User: The target is carcinoembryonic antigen-related cell adhesion molecule 20-like, from Limanda limanda.

Target sequence: MKYSLLWSATLVLLSSGLCHGAGFVTVDVLHGITGGSVTFTTSVKPTAEPFLALTWGFNGTTNVITSTTADVVGQGYENRVEVNKSTGSLVLRHLTEKDSGEYELMIIPNGGEQIQGTAKLEVLNGPDRPIIDQTPIEAEMEERVTLRCSADSLPRATYYWRFKHMLIYGPVHFIHEMEERHLGKYTCTAQNSVTGLETSEVHKLHGT

Starting minibinder: MSKKEKIKKIKKYFKELVKDVKKYKERNKEKGKPKSDEEAEKILLRLIKNVFKSIGGGLTIEDKAELIAEYIEEFKKN

Reply: All structures and binding effects discussed here are computed, and none has been tested experimentally.

User: What happens with glutamine in place of Asn50, in the binder's second helix?

Reply: Predicted affinity falls sharply. Asn50 rests against target Thr66 and hydrogen-bonds to it. Glutamine, one carbon longer, touches target Thr55 and Thr66 but loses that bond, which may explain the drop. The starting design remains the template.

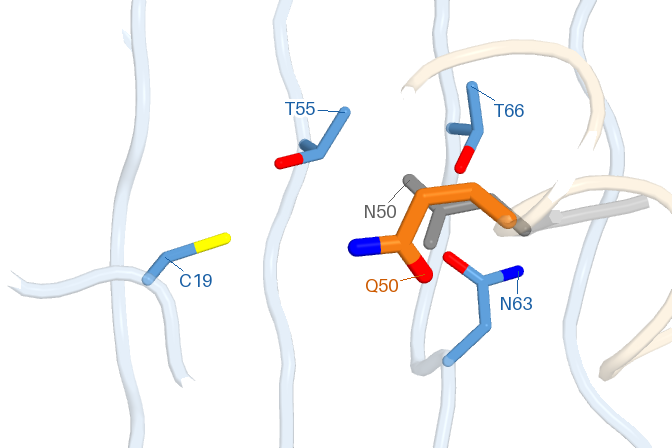
Glutamine in place of Asn50 near target Thr55, Asn63 and Thr66, with the old side chain gray, the new one orange and the target's residues blue. The close-ups each come from a single predicted structure, whose polar contacts are dashed; the text counts only contacts that most of the models share.

User: And tyrosine in place of Leu17, in the first helix?

Reply: This variant comes out far behind in the prediction. Leu17 lies against target Thr68, where an aromatic ring may fit poorly, but the modelled complex is too uncertain to tell.

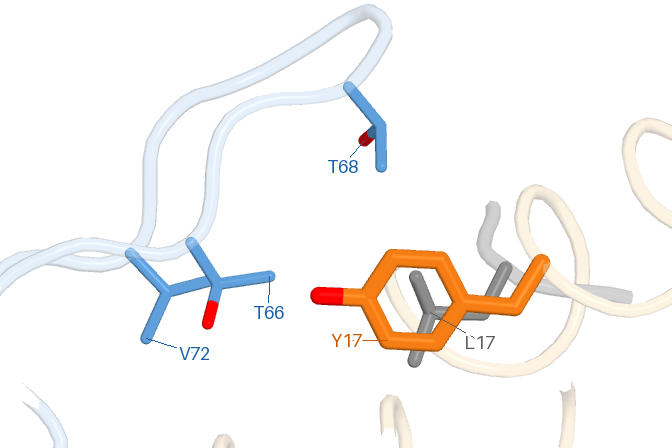
Tyrosine in place of Leu17, near target Thr66, Thr68 and Val72.

User: What about valine in place of Tyr13 with threonine in place of Ile43?

Reply: It is expected to be a much weaker binder. In the template, Tyr13 covers target Val72 and Ile43 meets target Ile108. Both replacements are smaller, plausibly giving up hydrophobic contact, though the variant has no reliable placement.

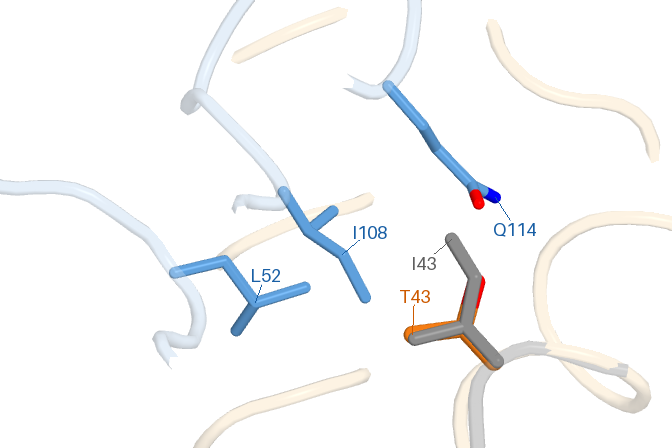
Threonine in place of Ile43, overlaid on the template's pose near target Leu52, Ile108 and Gln114.

User: Suppose we put glutamate in place of Lys31 and glutamine in place of Asn50.

Reply: The modelled interaction gets much weaker. Reversing the charge at binder position 31 removes a salt bridge to target Glu49. Gln50 hydrogen-bonds to target Asn63 but leaves Thr66. Since Gln50 alone is already costly, the glutamate's share is unclear.

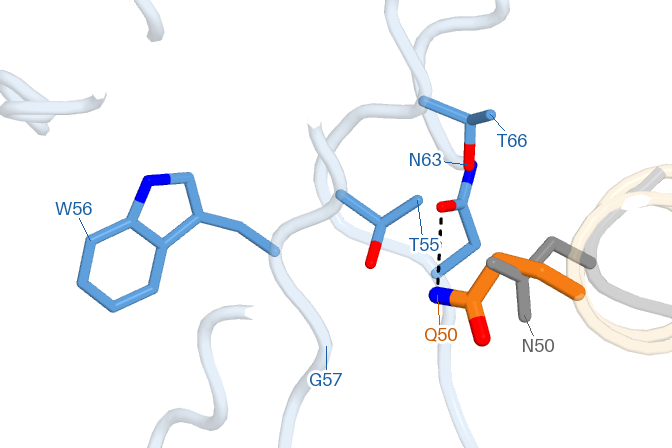
Glutamine in place of Asn50, near target Thr55, Asn63 and Thr66.

User: How about phenylalanine in place of Ile43 and alanine in place of Glu73?

Reply: The pair is predicted to be severely damaging. The ring might crowd the spot beside target Ile108, while alanine may be too short to reach target Leu5 as Glu73 does from the third helix. With no dependable pose, both ideas remain guesses.

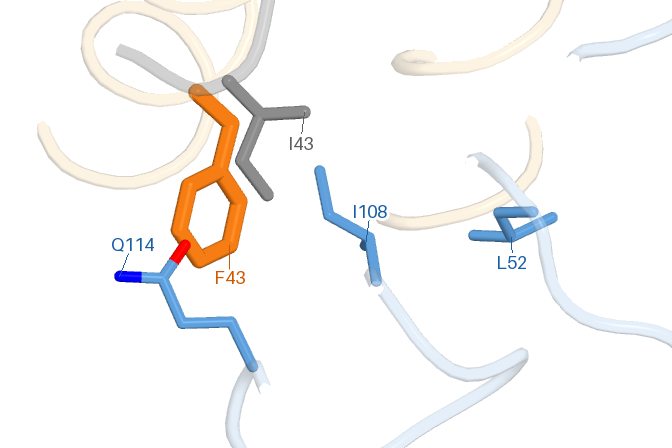
Phenylalanine in place of Ile43, near target Leu52, Ile108 and Gln114.

User: What of glutamate in place of Asp20, valine in place of Leu47 and threonine in place of Lys49?

Reply: Predicted affinity drops steeply. In the template, Asp20 hydrogen-bonds to target Thr68 and Thr69, Leu47 touches target Ala53, and Lys49 bonds to the backbone of target Ser15. Altered side-chain lengths could disturb any of these, but the new contacts cannot be established.

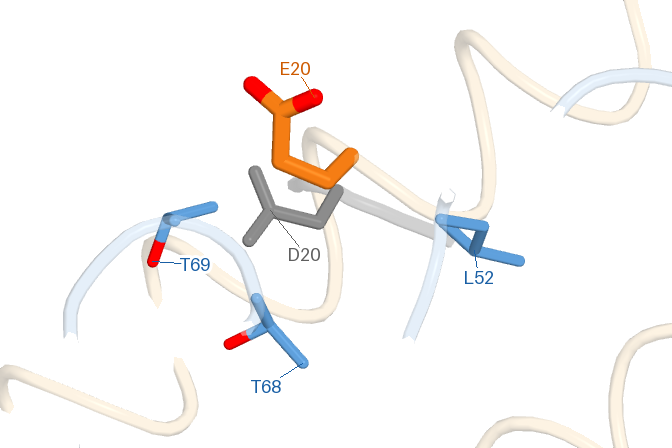
Glutamate in place of Asp20, near target Leu52, Thr68 and Thr69.

User: And tyrosine in place of Lys53?

Reply: That comes out far behind in the prediction. Tyrosine keeps lysine's contact with target Thr61, but binder Asn50 stops resting on target Thr66, and the third helix picks up target Met1. The rigid ring may disturb the neighboring fit.

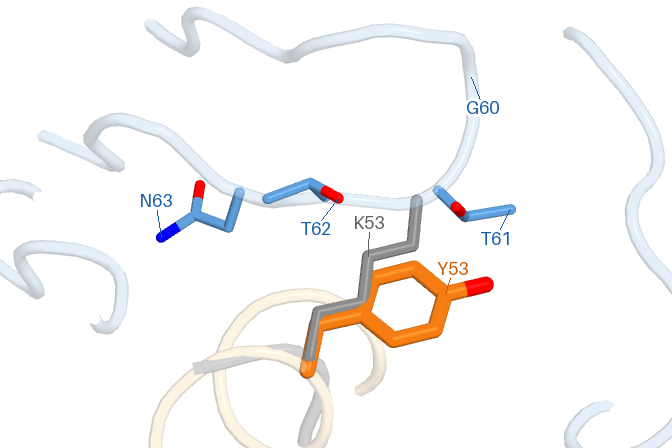
Tyrosine in place of Lys53, beside target Gly60, Thr61 and Asn63.

User: What about tryptophan in place of Tyr13, serine in place of Tyr24 and leucine in place of Glu73?

Reply: The modelled interaction gets weaker. Trp13 and Leu73 retain the contacts with target Val72 and Leu5, respectively. Ser24 still touches target Leu52 and hydrogen-bonds to Asn110, but loses tyrosine's reach to Ile108. Binder Leu17 also leaves target Thr68. Reduced packing is a plausible cause, though no mutation is isolated.

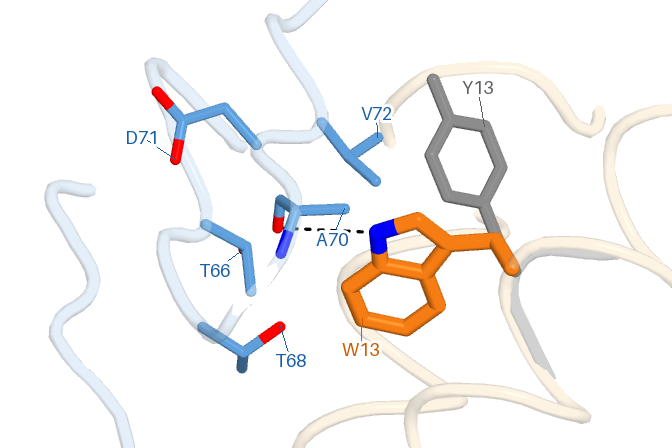
Tryptophan in place of Tyr13, near target Thr68, Ala70 and Val72.

User: What does phenylalanine in place of Ile72 do?

Reply: Predicted affinity rises, and this variant becomes the template. Ile72, in the third helix, only grazes target Leu5, and phenylalanine makes no consistent target contact, so the contacts don't explain the gain.

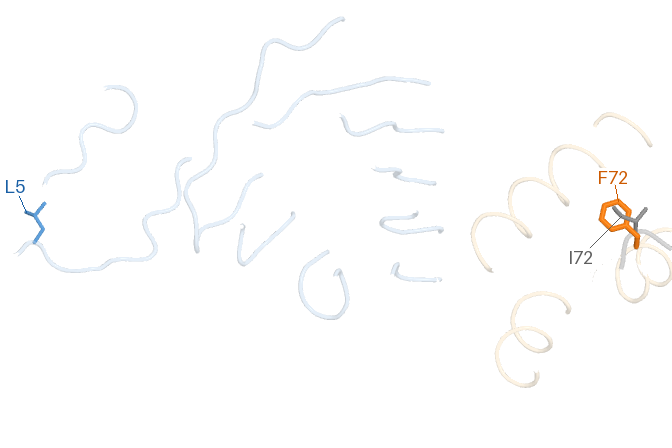
Phenylalanine in place of Ile72, shown with target Leu5.

User: And glutamine in place of Lys53?

Reply: It is predicted to be tolerated, with essentially no change. Glutamine trades packing on target Thr61 for hydrogen bonds to the backbone of Thr61 and Asn63. A flexible polar side chain seems to suit this spot better than tyrosine. The template keeps lysine.

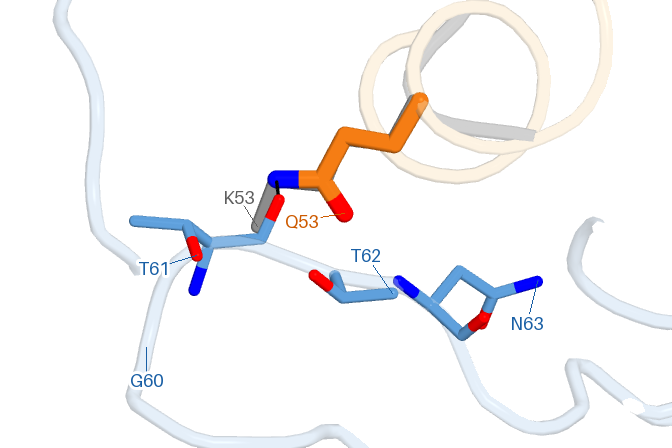
Glutamine in place of Lys53 near target Thr61 and Asn63, with the old binder overlaid on the new pose.

User: How about serine in place of Asp20, leucine in place of Ile43 and glutamine in place of Asn50?

Reply: A far weaker binder is expected, and its position on the target is uncertain. Serine lacks the carboxylate that bonds to target Thr68 and Thr69, leucine changes the shape facing target Ile108, and glutamine may again forfeit the bond to target Thr66. Any could contribute.

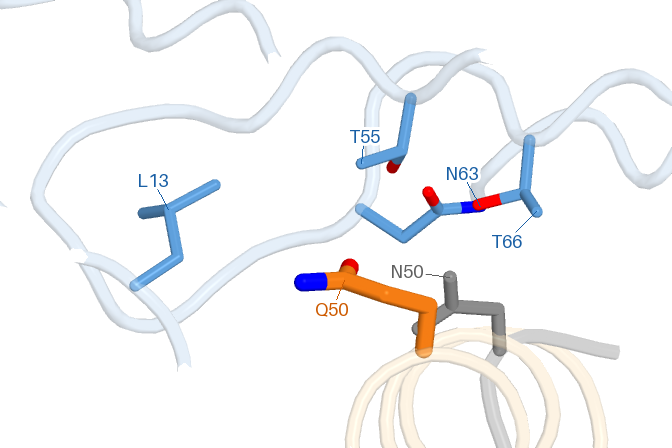
Glutamine in place of Asn50, near target Thr55, Asn63 and Thr66.

User: What about glutamine in place of Asn28, in the first helix?

Reply: Predicted affinity falls. Both amides hydrogen-bond to the backbone of target Asn110, so the contacts offer no clear reason.

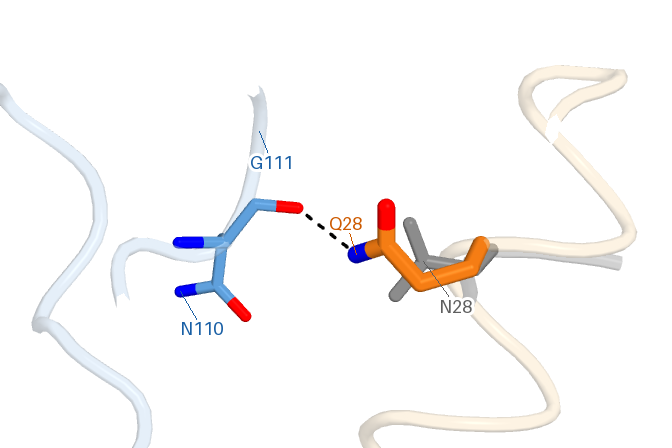
Glutamine in place of Asn28, beside target Asn110 and Gly111.

User: And glutamine in place of Asn50 with alanine in place of Ser54?

Reply: The pair comes out ahead in the prediction and joins the template. Gln50 loses the hydrogen bond to target Thr66, but touches Thr55 and Thr66 and takes over Ser54's bond to target Asn63. Ala54 nestles against Asn63, and its backbone bonds to that of target Gln75. Binder Ile55 gains target Val72, while Lys53 leaves target Thr61.

Removing the serine hydroxyl may let the helix settle closer and accommodate glutamine, which fares badly in every variant retaining Ser54. Alanine's effect alone is unknown.

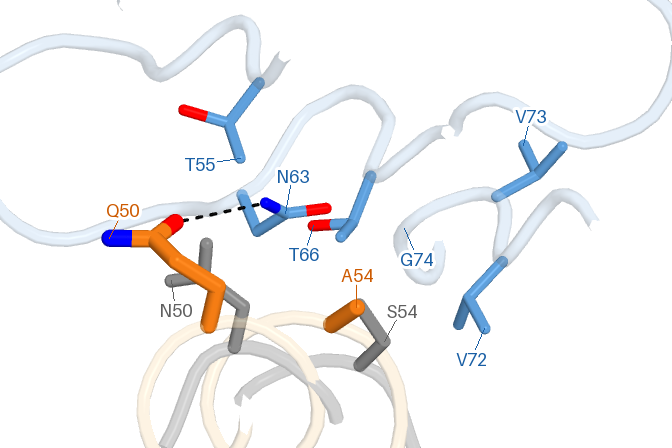
Alanine in place of Ser54 and glutamine in place of Asn50, near target Thr55, Asn63, Thr66 and Val72.

User: What happens with methionine in place of Asn28, arginine in place of Lys42 and phenylalanine in place of Arg46?

Reply: Together they are predicted to be advantageous, and all are carried forward. Phe46 gives up arginine's hydrogen bond to target Gln114, keeps Met106 and adds Leu18 and Ile108, a hydrophobic patch suited to a ring. Met28 exchanges the bond to target Asn110 for contact with Gly111. Arg42 merely brushes target Cys19, where lysine had no lasting contact.

Binder Ile43, Leu45 and Phe52 also gain contacts with target Leu52, Val12 and Leu13, respectively. Broader nonpolar packing seems to outweigh losing Lys31's salt bridge, though no single mutation can be credited.

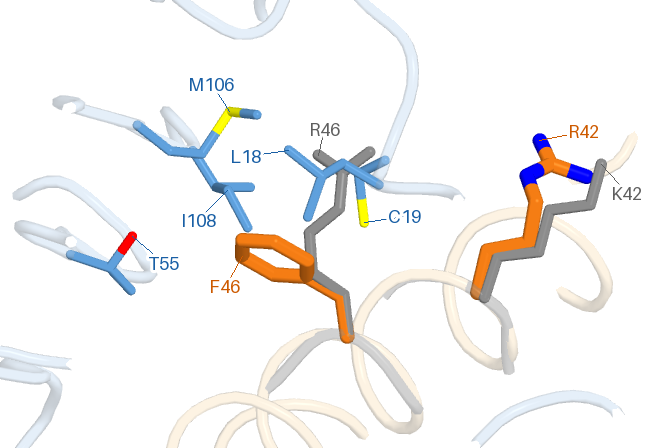
Phenylalanine in place of Arg46 and arginine in place of Lys42 near target Leu18, Cys19, Met106 and Ile108, with the old binder overlaid on the new pose.

User: And arginine in place of Leu17, arginine in place of Lys49 and methionine in place of Ile68?

Reply: The modelled interaction gets weaker, so the template stands. Arg17 keeps contact with target Thr68 and adds hydrogen bonds to it and the Ala70 backbone. However, Arg49 loses the bond to target Ser15, and Met68 leaves target Ala9 and Leu13. The binder shifts, regaining Lys31's salt bridge but pulling Leu45 off target Val12. A looser hold on the target's helix may outweigh the polar gains.

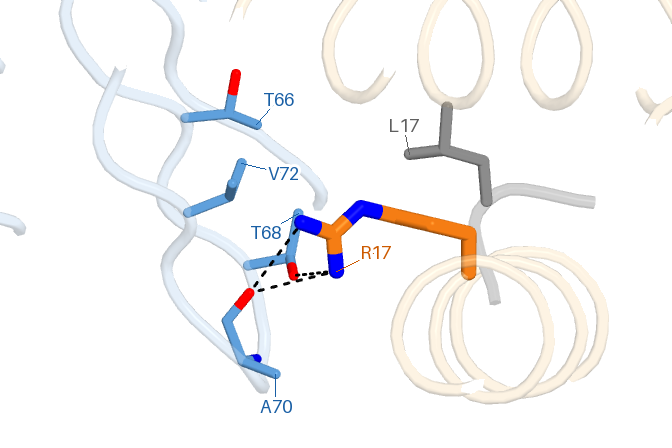
Arginine in place of Leu17, near target Thr68, Ala70 and Val72.

User: Which design is best overall?

Reply: The template carrying Met28, Arg42, Phe46, Gln50, Ala54 and Phe72 comes out far ahead of the start in the prediction, with a confidently modelled interface.

Its sequence: MSKKEKIKKIKKYFKELVKDVKKYKERMKEKGKPKSDEEAERILLFLIKQVFKAIGGGLTIEDKAELIAEYFEEFKKN

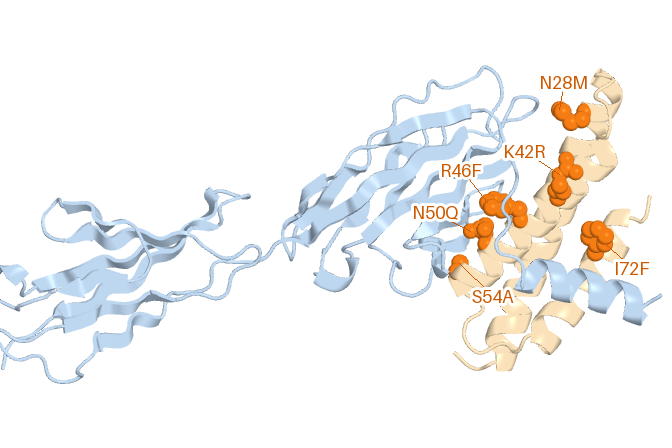
The final complex, with the target pale blue, the binder pale orange and side chains that differ from the start as orange spheres.

User: What does this target want from a binder?

Reply: The predictions favor broad hydrophobic coverage, though many positions change only in combination. Binder Tyr24, Ile43 and Phe46 cover the target patch of Leu18, Leu52, Met106 and Ile108, with binder Met28 on nearby Gly111. Binder Leu45, Phe52 and Ile68 hold the target helix at Ala9, Val12 and Leu13, while binder Tyr13 and Ile55 meet target Val72.

The favored polar anchors are Asp20 at target Thr68 and Thr69, Lys49 at the target Ser15 backbone, and Gln50, paired with a small Ala54, at target Asn63. Binder position 53 accepts lysine or glutamine, and phenylalanine is favored at 72 for unclear reasons.

The predictions argue against tyrosine at binder positions 17 or 53, glutamine at 28, and Gln50 alongside Ser54. More tentatively, they discourage replacing Asp20 or Ile43, or shrinking Tyr13 or Tyr24.